Stepwise replacements in a nanobody against a DUF35 domain-containing protein

Target, a DUF35 domain-containing protein from Candidatus Bathyarchaeota archaeon: MSEYLVSKFWEGVNNEELNGCECTSCGKLMLPARIICPSCGSRDLTDKGYKGTGTVKTKTKIHVPLPRFQSISPHGVGIIDLDEGVSISGLLLDDPEIGDRVKAVYLEDGEKKLLAFKPT

Starting binder, a 122-residue nanobody: QVQLQESGGGLVQAGGSLRLSCAASGNKYFILAEGWYRQAPGKEREFVASINFRGSTDYADSVKGRFTISRDNAKNTVYLQMNSLKPEDTAVYYCAVVEVFVGFGFSESEYWGQGTQVTVSS

Predicted complex (target, then binder):
Amino acid sequence: MSEYLVSKFWEGVNNEELNGCECTSCGKLMLPARIICPSCGSRDLTDKGYKGTGTVKTKTKIHVPLPRFQSISPHGVGIIDLDEGVSISGLLLDDPEIGDRVKAVYLEDGEKKLLAFKPT
Amino acid sequence: QVQLQESGGGLVQAGGSLRLSCAASGNKYFILAEGWYRQAPGKEREFVASINFRGSTDYADSVKGRFTISRDNAKNTVYLQMNSLKPEDTAVYYCAVVEVFVGFGFSESEYWGQGTQVTVSS
């Protein structure tokens, strides 16, 4: 993943947006946005914002590399299948189960935000 | 890259106080937790205190009641207030942070400061 695409995605998150794109040639939805459709090779891509509602596909505990920091980092991380048909990873709040309905929320740390999901 | 600037170390008499500061800069992503470790000569680095982005804290038993960790989110700075210092608190104190990224994958990176010397004389 190029540094430019990672940076654009994170700028979106800092503005509480899930920004990707859609290929106008073949209809493929992408999150994050790309400059070339990986399905058909077209460069005819249009901006696509995602609602952030979806279903928990996976869940696992965060592994924190500093042992005593683990006790204050009780959250999980998971892959969410968004309703529009793309997937994204986020922090899991309130310990949802696989299959649960969730919505995006944005945790704050000064000027930086972190994508999380909570049960609806 | 996250860069950590520690300050506040020095020489102090037993029973005295010091306040360590750790300013983080250059992070691209979210800082999940920050904390302090220390290392005395000939010993392994040991945990002192930690705080997460929501203010939850943890302390080593040897410092509970004497040390207080706090965080100023606006300055991206964490502090360690060290009261009732003892000669056994003599060590190099290291700031550490955990930076996280989520979205298309999940990654965690740890970063360490260069350390600041604290010397407690009897």

In the starting model, CDR3 lay along target strand residue S89 and reached the helix carrying V6, F9 and W10. CDR1 covered target residues between L107 and L114, while CDR2, the framework and part of CDR3 met the target loop around L66, R68 and F69.

Every structure was computed and every binding outcome inferred from those models, with nothing measured. Numbering ran sequentially along each chain rather than by an antibody scheme. Replacements were always in the binder, and each step started from the best design so far, the parent sequence.

1. F101->W was paired with G105->M. F101 had rested on target V6, F9 and W10, and G105 had grazed target S89. In this binder, the pair reduced predicted binding and was dropped. M105 made a backbone hydrogen bond to target S89, but W101 kept only target W10, and CDR1 lost contacts with the same helix. The larger indole may have fitted that surface poorly.

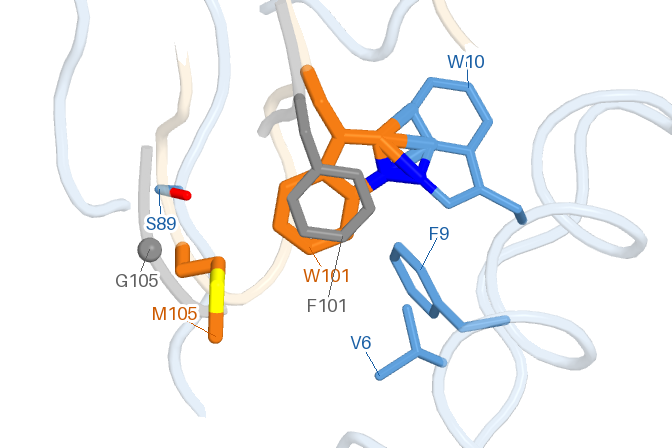
F101->W and G105->M, with old side chains gray, new ones orange, and target V6, F9, W10 and S89 blue. Each close-up shows one of several predicted models, with close polar atoms joined by dashes; the text goes by what most predictions agree on, which may be fewer bonds.

2. F30->L came with S50->V. F30 had lain against target L107, E108, D109, K113 and L114, and S50 against target F69. Predicted affinity following these replacements turned out lower, so the parent sequence stood. The variant could not be placed reliably, leaving its contacts unknown. Loss of the broad aromatic face at position 30 was one possible cause.

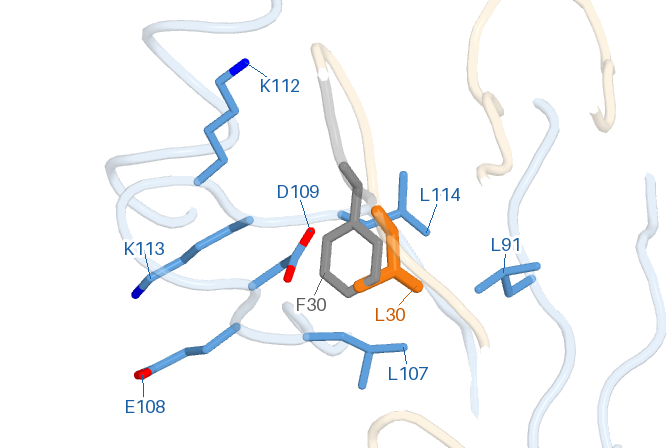
F30->L beside target L107, E108, D109, K113 and L114.

3. The replacements were E34->W and G103->Q. E34 had brushed target F69, and G103 had shared a backbone-to-backbone hydrogen bond with target S89. With both in place, the binder was expected to bind worse, and neither was kept. No dependable arrangement emerged. A side chain at position 103 might have crowded the backbone pairing, though the tryptophan could also have contributed.

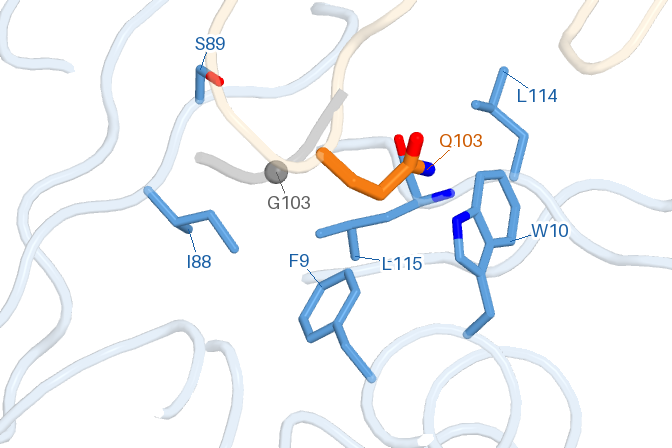
G103->Q near target F9, W10, I88 and S89.

4. L32->Y accompanied V102->T. L32 had scarcely reached target V64 and S73, while V102 had contacted target G90, L114 and L115. Our calculations indicated that the pair favored complex formation, and both were carried forward. Y32 met target I62, F69, S73, H75 and L91, hydrogen-bonding to S73 and H75. T102 retained target G90 and L114 and hydrogen-bonded to the L115 backbone. Each new hydroxyl apparently found a partner, with threonine keeping valine's branched shape.

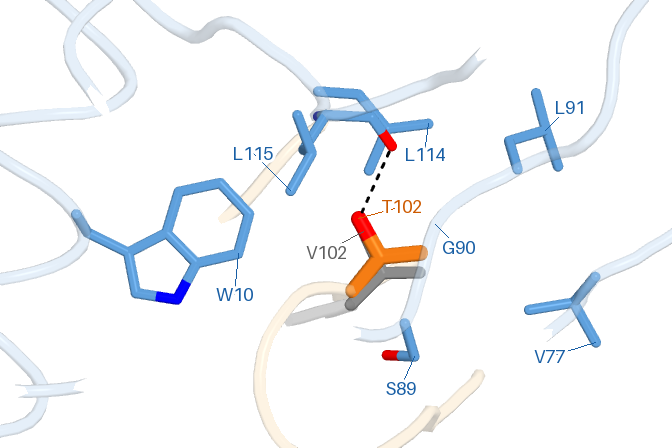
V102->T among target G90, L91, L114 and L115.

5. F30->A and G103->A altered the ring lying between target L107 and L114 and the glycine bonded to target S89. The computed affinity trailed that of the parent sequence by a wide margin, and the variant was discarded. Its placement was uncertain. Removing the ring while adding a methyl beside the strand may have disturbed two anchors at once.

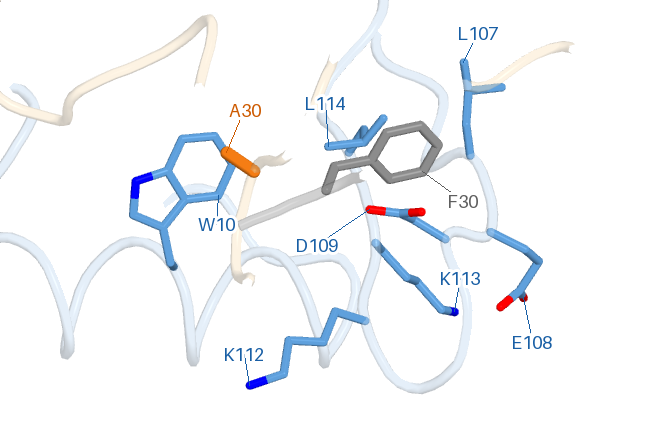
F30->A with target L107, D109, K113 and L114.

6. Y29->F was combined with F30->M. Y29 had leaned on target W10, and F30 on the target patch around L107, D109 and L114. In this binder, the combination sharply reduced modelled binding and was rejected. No trustworthy contacts could be read. Flexible methionine may have been a poor substitute for a flat ring, although the missing tyrosine hydroxyl could also have mattered.

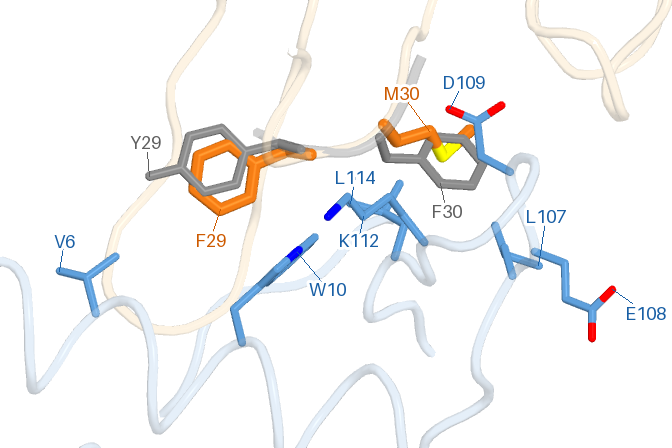
Y29->F and F30->M near target V6, W10, L107 and L114.

7. This step made F53->M and V98->D. F53 had touched target H75 and L107, and V98 had sat among target V64, L66 and F69. Predicted affinity turned out much lower, and the parent sequence remained. The model settled on no reliable complex. Burying a carboxylate among hydrophobic side chains was a likely cost, though not separable from the change at position 53.

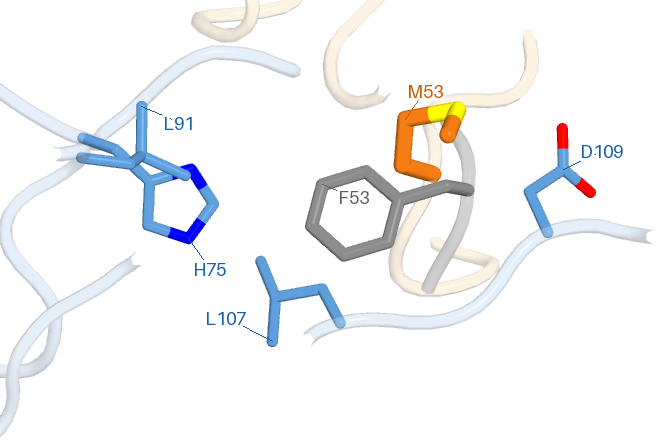
F53->M laid onto the earlier design's pose, with target H75, L91, L107 and D109.

8. Y32->L went with E108->R. Y32 had hydrogen-bonded to target S73 and H75 amid broad packing, and binder E108 had touched target H63 and V64. With these in place, the binder was predicted to bind about the same, and the parent sequence was retained. L32 contacted only target F69, while R108 kept its position's contacts and added a hydrogen bond to the target H63 backbone. Either gain offset loss, or the tyrosine mattered less than its contacts suggested.

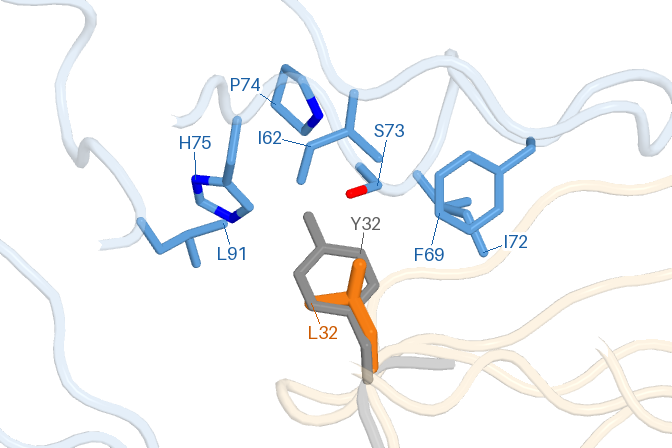
Y32->L beside target I62, F69, S73, H75 and L91.

9. N52->W was tried with E108->T. N52 had touched target I72 and hydrogen-bonded to its backbone, and binder E108 had met target H63 and V64. Our calculations indicated that the pair was roughly neutral toward complex formation, and it was not adopted. W52 reached target V64, S73 and P74, and T108 touched target P65. The new packing may have been cancelled by losses elsewhere, including the salt bridge from binder D58 to target R68.

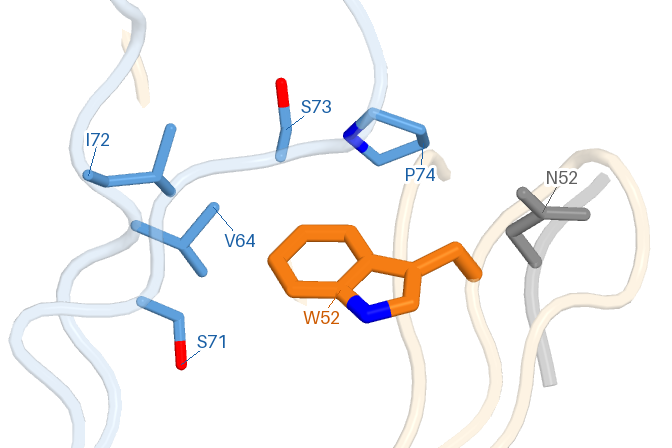
N52->W among target V64, I72, S73 and P74.

10. N52->W was next paired with G103->Y, replacing residues hydrogen-bonded to target I72 and S89, respectively. The predicted affinity fell below that of the parent sequence, which stayed. W52 packed as in step 9. Y103 reached target M1, V6, F9 and P32 but no longer bonded to S89, suggesting that added hydrophobic contact did not repay the lost backbone pairing.

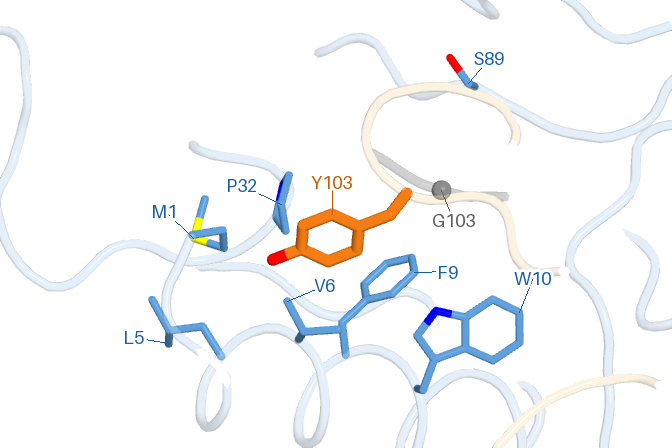
G103->Y with target M1, V6, F9, P32 and S89.

11. Y32->H and T102->Q replaced the hydrogen-bond partners of target S73 and H75 and of the target L115 backbone. In this binder, they greatly reduced predicted binding and were set aside. H32 only skimmed the target. Q102 kept the bond to target L115 and reached W10 and the S89 backbone, while binder G103 lost its bonds to that serine. The longer glutamine seemed to have displaced the strand pairing, alongside weaker packing at position 32.

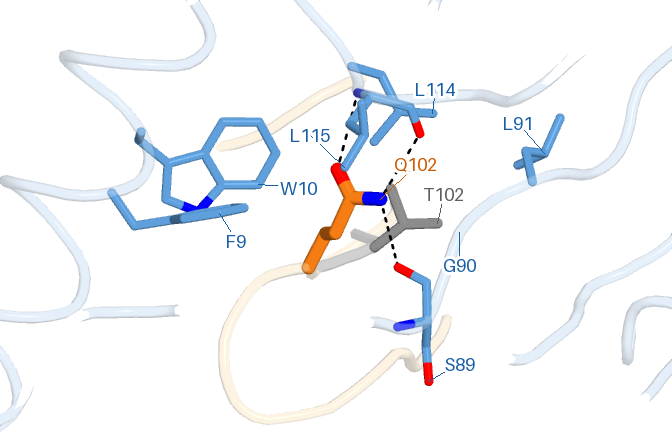
T102->Q near target W10, S89, L114 and L115.

12. I31->W came with F104->V. I31 had made only glancing contact with target D109, whereas F104 had nestled among target M1, V6, F9 and P32. Computed affinity following the pair turned out far lower, and neither was kept. No binding geometry could be trusted. Valine may have been too short for the hydrophobic patch, or tryptophan too bulky for CDR1.

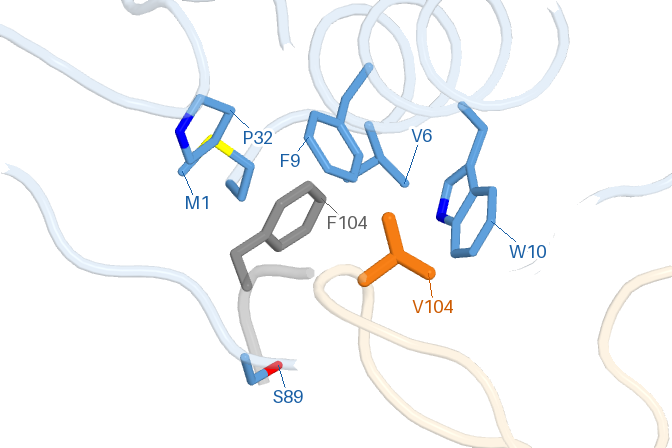
F104->V laid onto the earlier design's pose, with target M1, V6, F9 and P32.

13. F104->I was joined by G105->E. F104 had covered target M1, V6, F9 and P32, and the G105 backbone had bonded to target S89. With both in place, the binder was expected to bind better, and this became the parent sequence. I104 kept those contacts and added target L31, E105 preserved the backbone bond, and binder F101 regained target V6 and F9. Isoleucine may have let CDR3 seat more closely, but its share was not isolated.

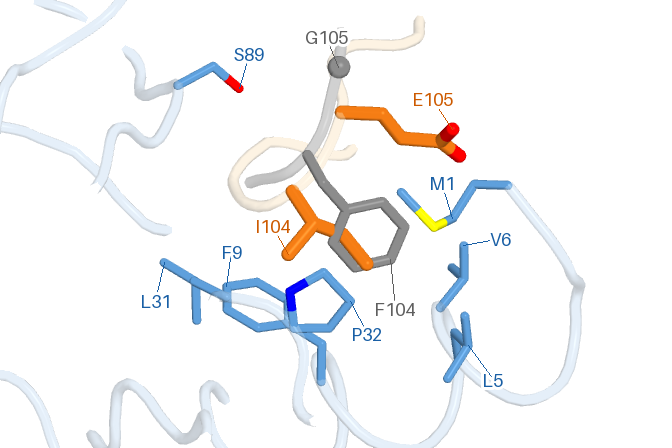
F104->I and G105->E with target M1, V6, F9, L31, P32 and S89.

14. The replacements were T102->V and E108->R. T102 had hydrogen-bonded to the target L115 backbone, and binder E108 had lain on target I62 and V64. Our calculations indicated that the pair strongly disfavored complex formation, so it was dropped. V102 still packed but lacked the hydrogen bond, and R108 bonded to the target H63 backbone. Since R108 had appeared in a neutral pair in step 8, the missing threonine hydroxyl was the likelier cause, though the backgrounds differed.

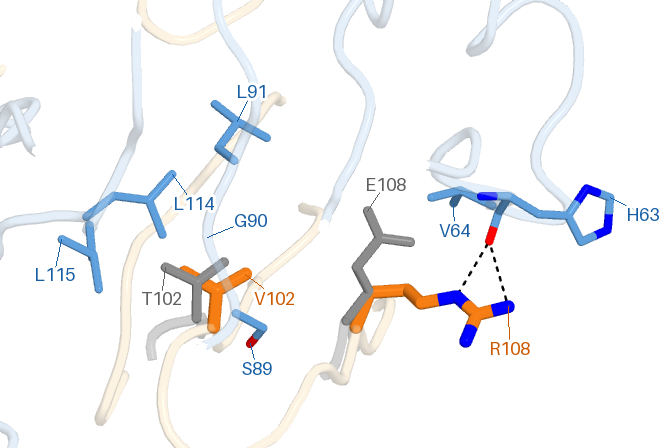
T102->V and E108->R with target H63, V64, G90, L114 and L115.

15. F30->L was combined with S56->Y. F30 had spanned target L107, E108, D109, K113 and L114, and S56 had just reached target I72. The modelled affinity trailed that of the parent sequence, which was retained. Y56 gained packing against target I72 and P74, but L30 lost target L107 and E108. Leucine probably covered too little of this patch, consistent with step 2.

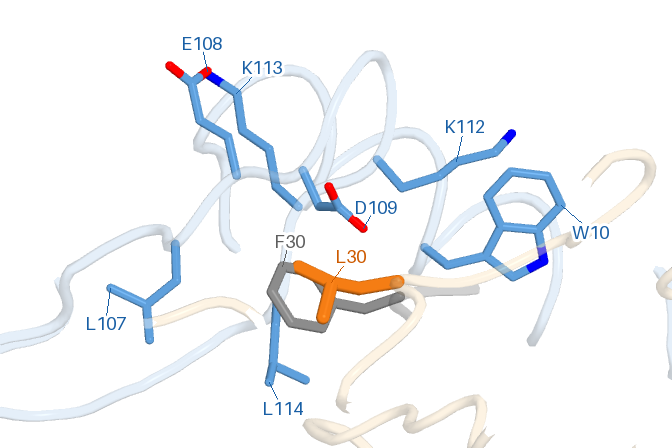
F30->L against target L107, E108, D109, K113 and L114.

16. N52->H accompanied F101->I. N52 had bonded to the target I72 backbone, and F101 had covered target V6, F9 and W10. In this binder, the pair lowered predicted binding and was not kept. H52 touched target I72 and P74 without the hydrogen bond, and I101 reached only target W10. Either loss could have contributed, and the reduced helix coverage echoed step 1.

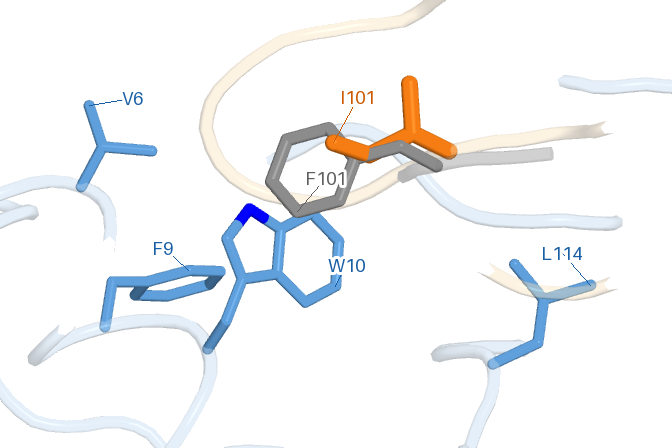
F101->I beside target V6, F9, W10 and L114.

17. This step made Y32->D and N52->F. Y32 had engaged target F69, S73, H75 and L91, and N52 had held target I72. Predicted affinity turned out far lower, leaving the parent sequence unchanged. The variant had no dependable placement. Leucine at 32 and tryptophan at 52 had each appeared in neutral pairs, so a charge near hydrophobic target residues was the more plausible problem.

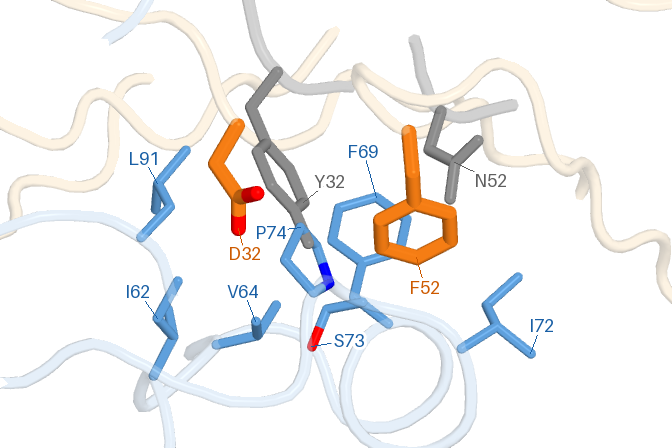
Y32->D and N52->F near target F69, I72, S73, P74 and L91.

18. E34->D was paired with E108->M. E34 had made no consistent target contact, and binder E108 had rested on target I62 and V64. With these in place, the binder was predicted to bind better, and both were kept. D34 likewise made no lasting contact, and M108 met the same nonpolar pair, which plausibly suited methionine better than glutamate. Elsewhere, binder F30 gained target K112 and binder R71 lost its salt bridge to target D109. The contacts did not establish which replacement mattered.

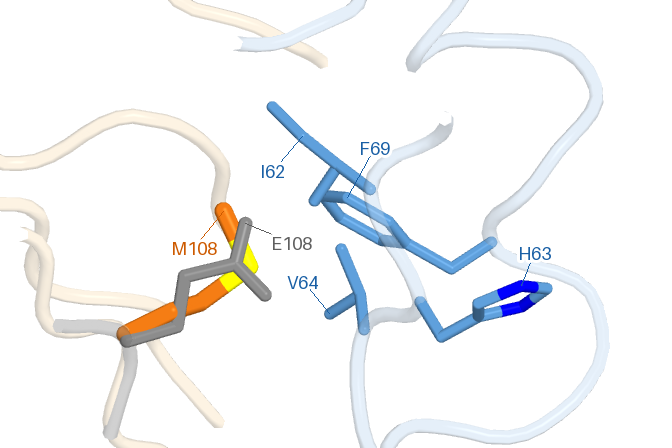
E108->M beside target I62, H63, V64 and F69.

The best design came from step 18 and carried L32->Y, E34->D, V102->T, F104->I, G105->E and E108->M. It was predicted to bind far better than the starting nanobody, with a confidently modelled interface.

Final sequence: QVQLQESGGGLVQAGGSLRLSCAASGNKYFIYADGWYRQAPGKEREFVASINFRGSTDYADSVKGRFTISRDNAKNTVYLQMNSLKPEDTAVYYCAVVEVFTGIEFSMSEYWGQGTQVTVSS

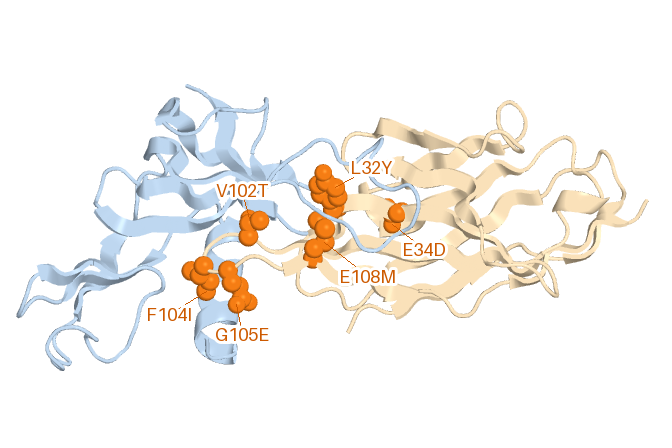
The whole final complex, with the target pale blue, the binder pale orange and side chains differing from the start as orange spheres.

Because replacements came in pairs, the target's preferences at single positions remained inferences. In CDR3, the predictions favored G103 pairing with the target S89 backbone and a small hydroxyl-bearing T102 bonding to the target L115 backbone. Around them they favored hydrophobic side chains: F101 and I104 on the target helix, V98 among target V64, L66 and F69, and M108 on target I62 and V64. Outside CDR3, they favored aromatic F30 between target L107 and L114. Y32 near target H75 and N52 at target I72 added hydrogen bonds, though both positions tolerated some change.

The predictions disfavored every variant that gave position 103 a side chain or replaced F30 or F101. They also argued against valine or glutamine at 102, and against aspartate at 32 or 98. Extra side-chain contacts did not rescue predicted binding when the backbone pairing with target S89 was lost.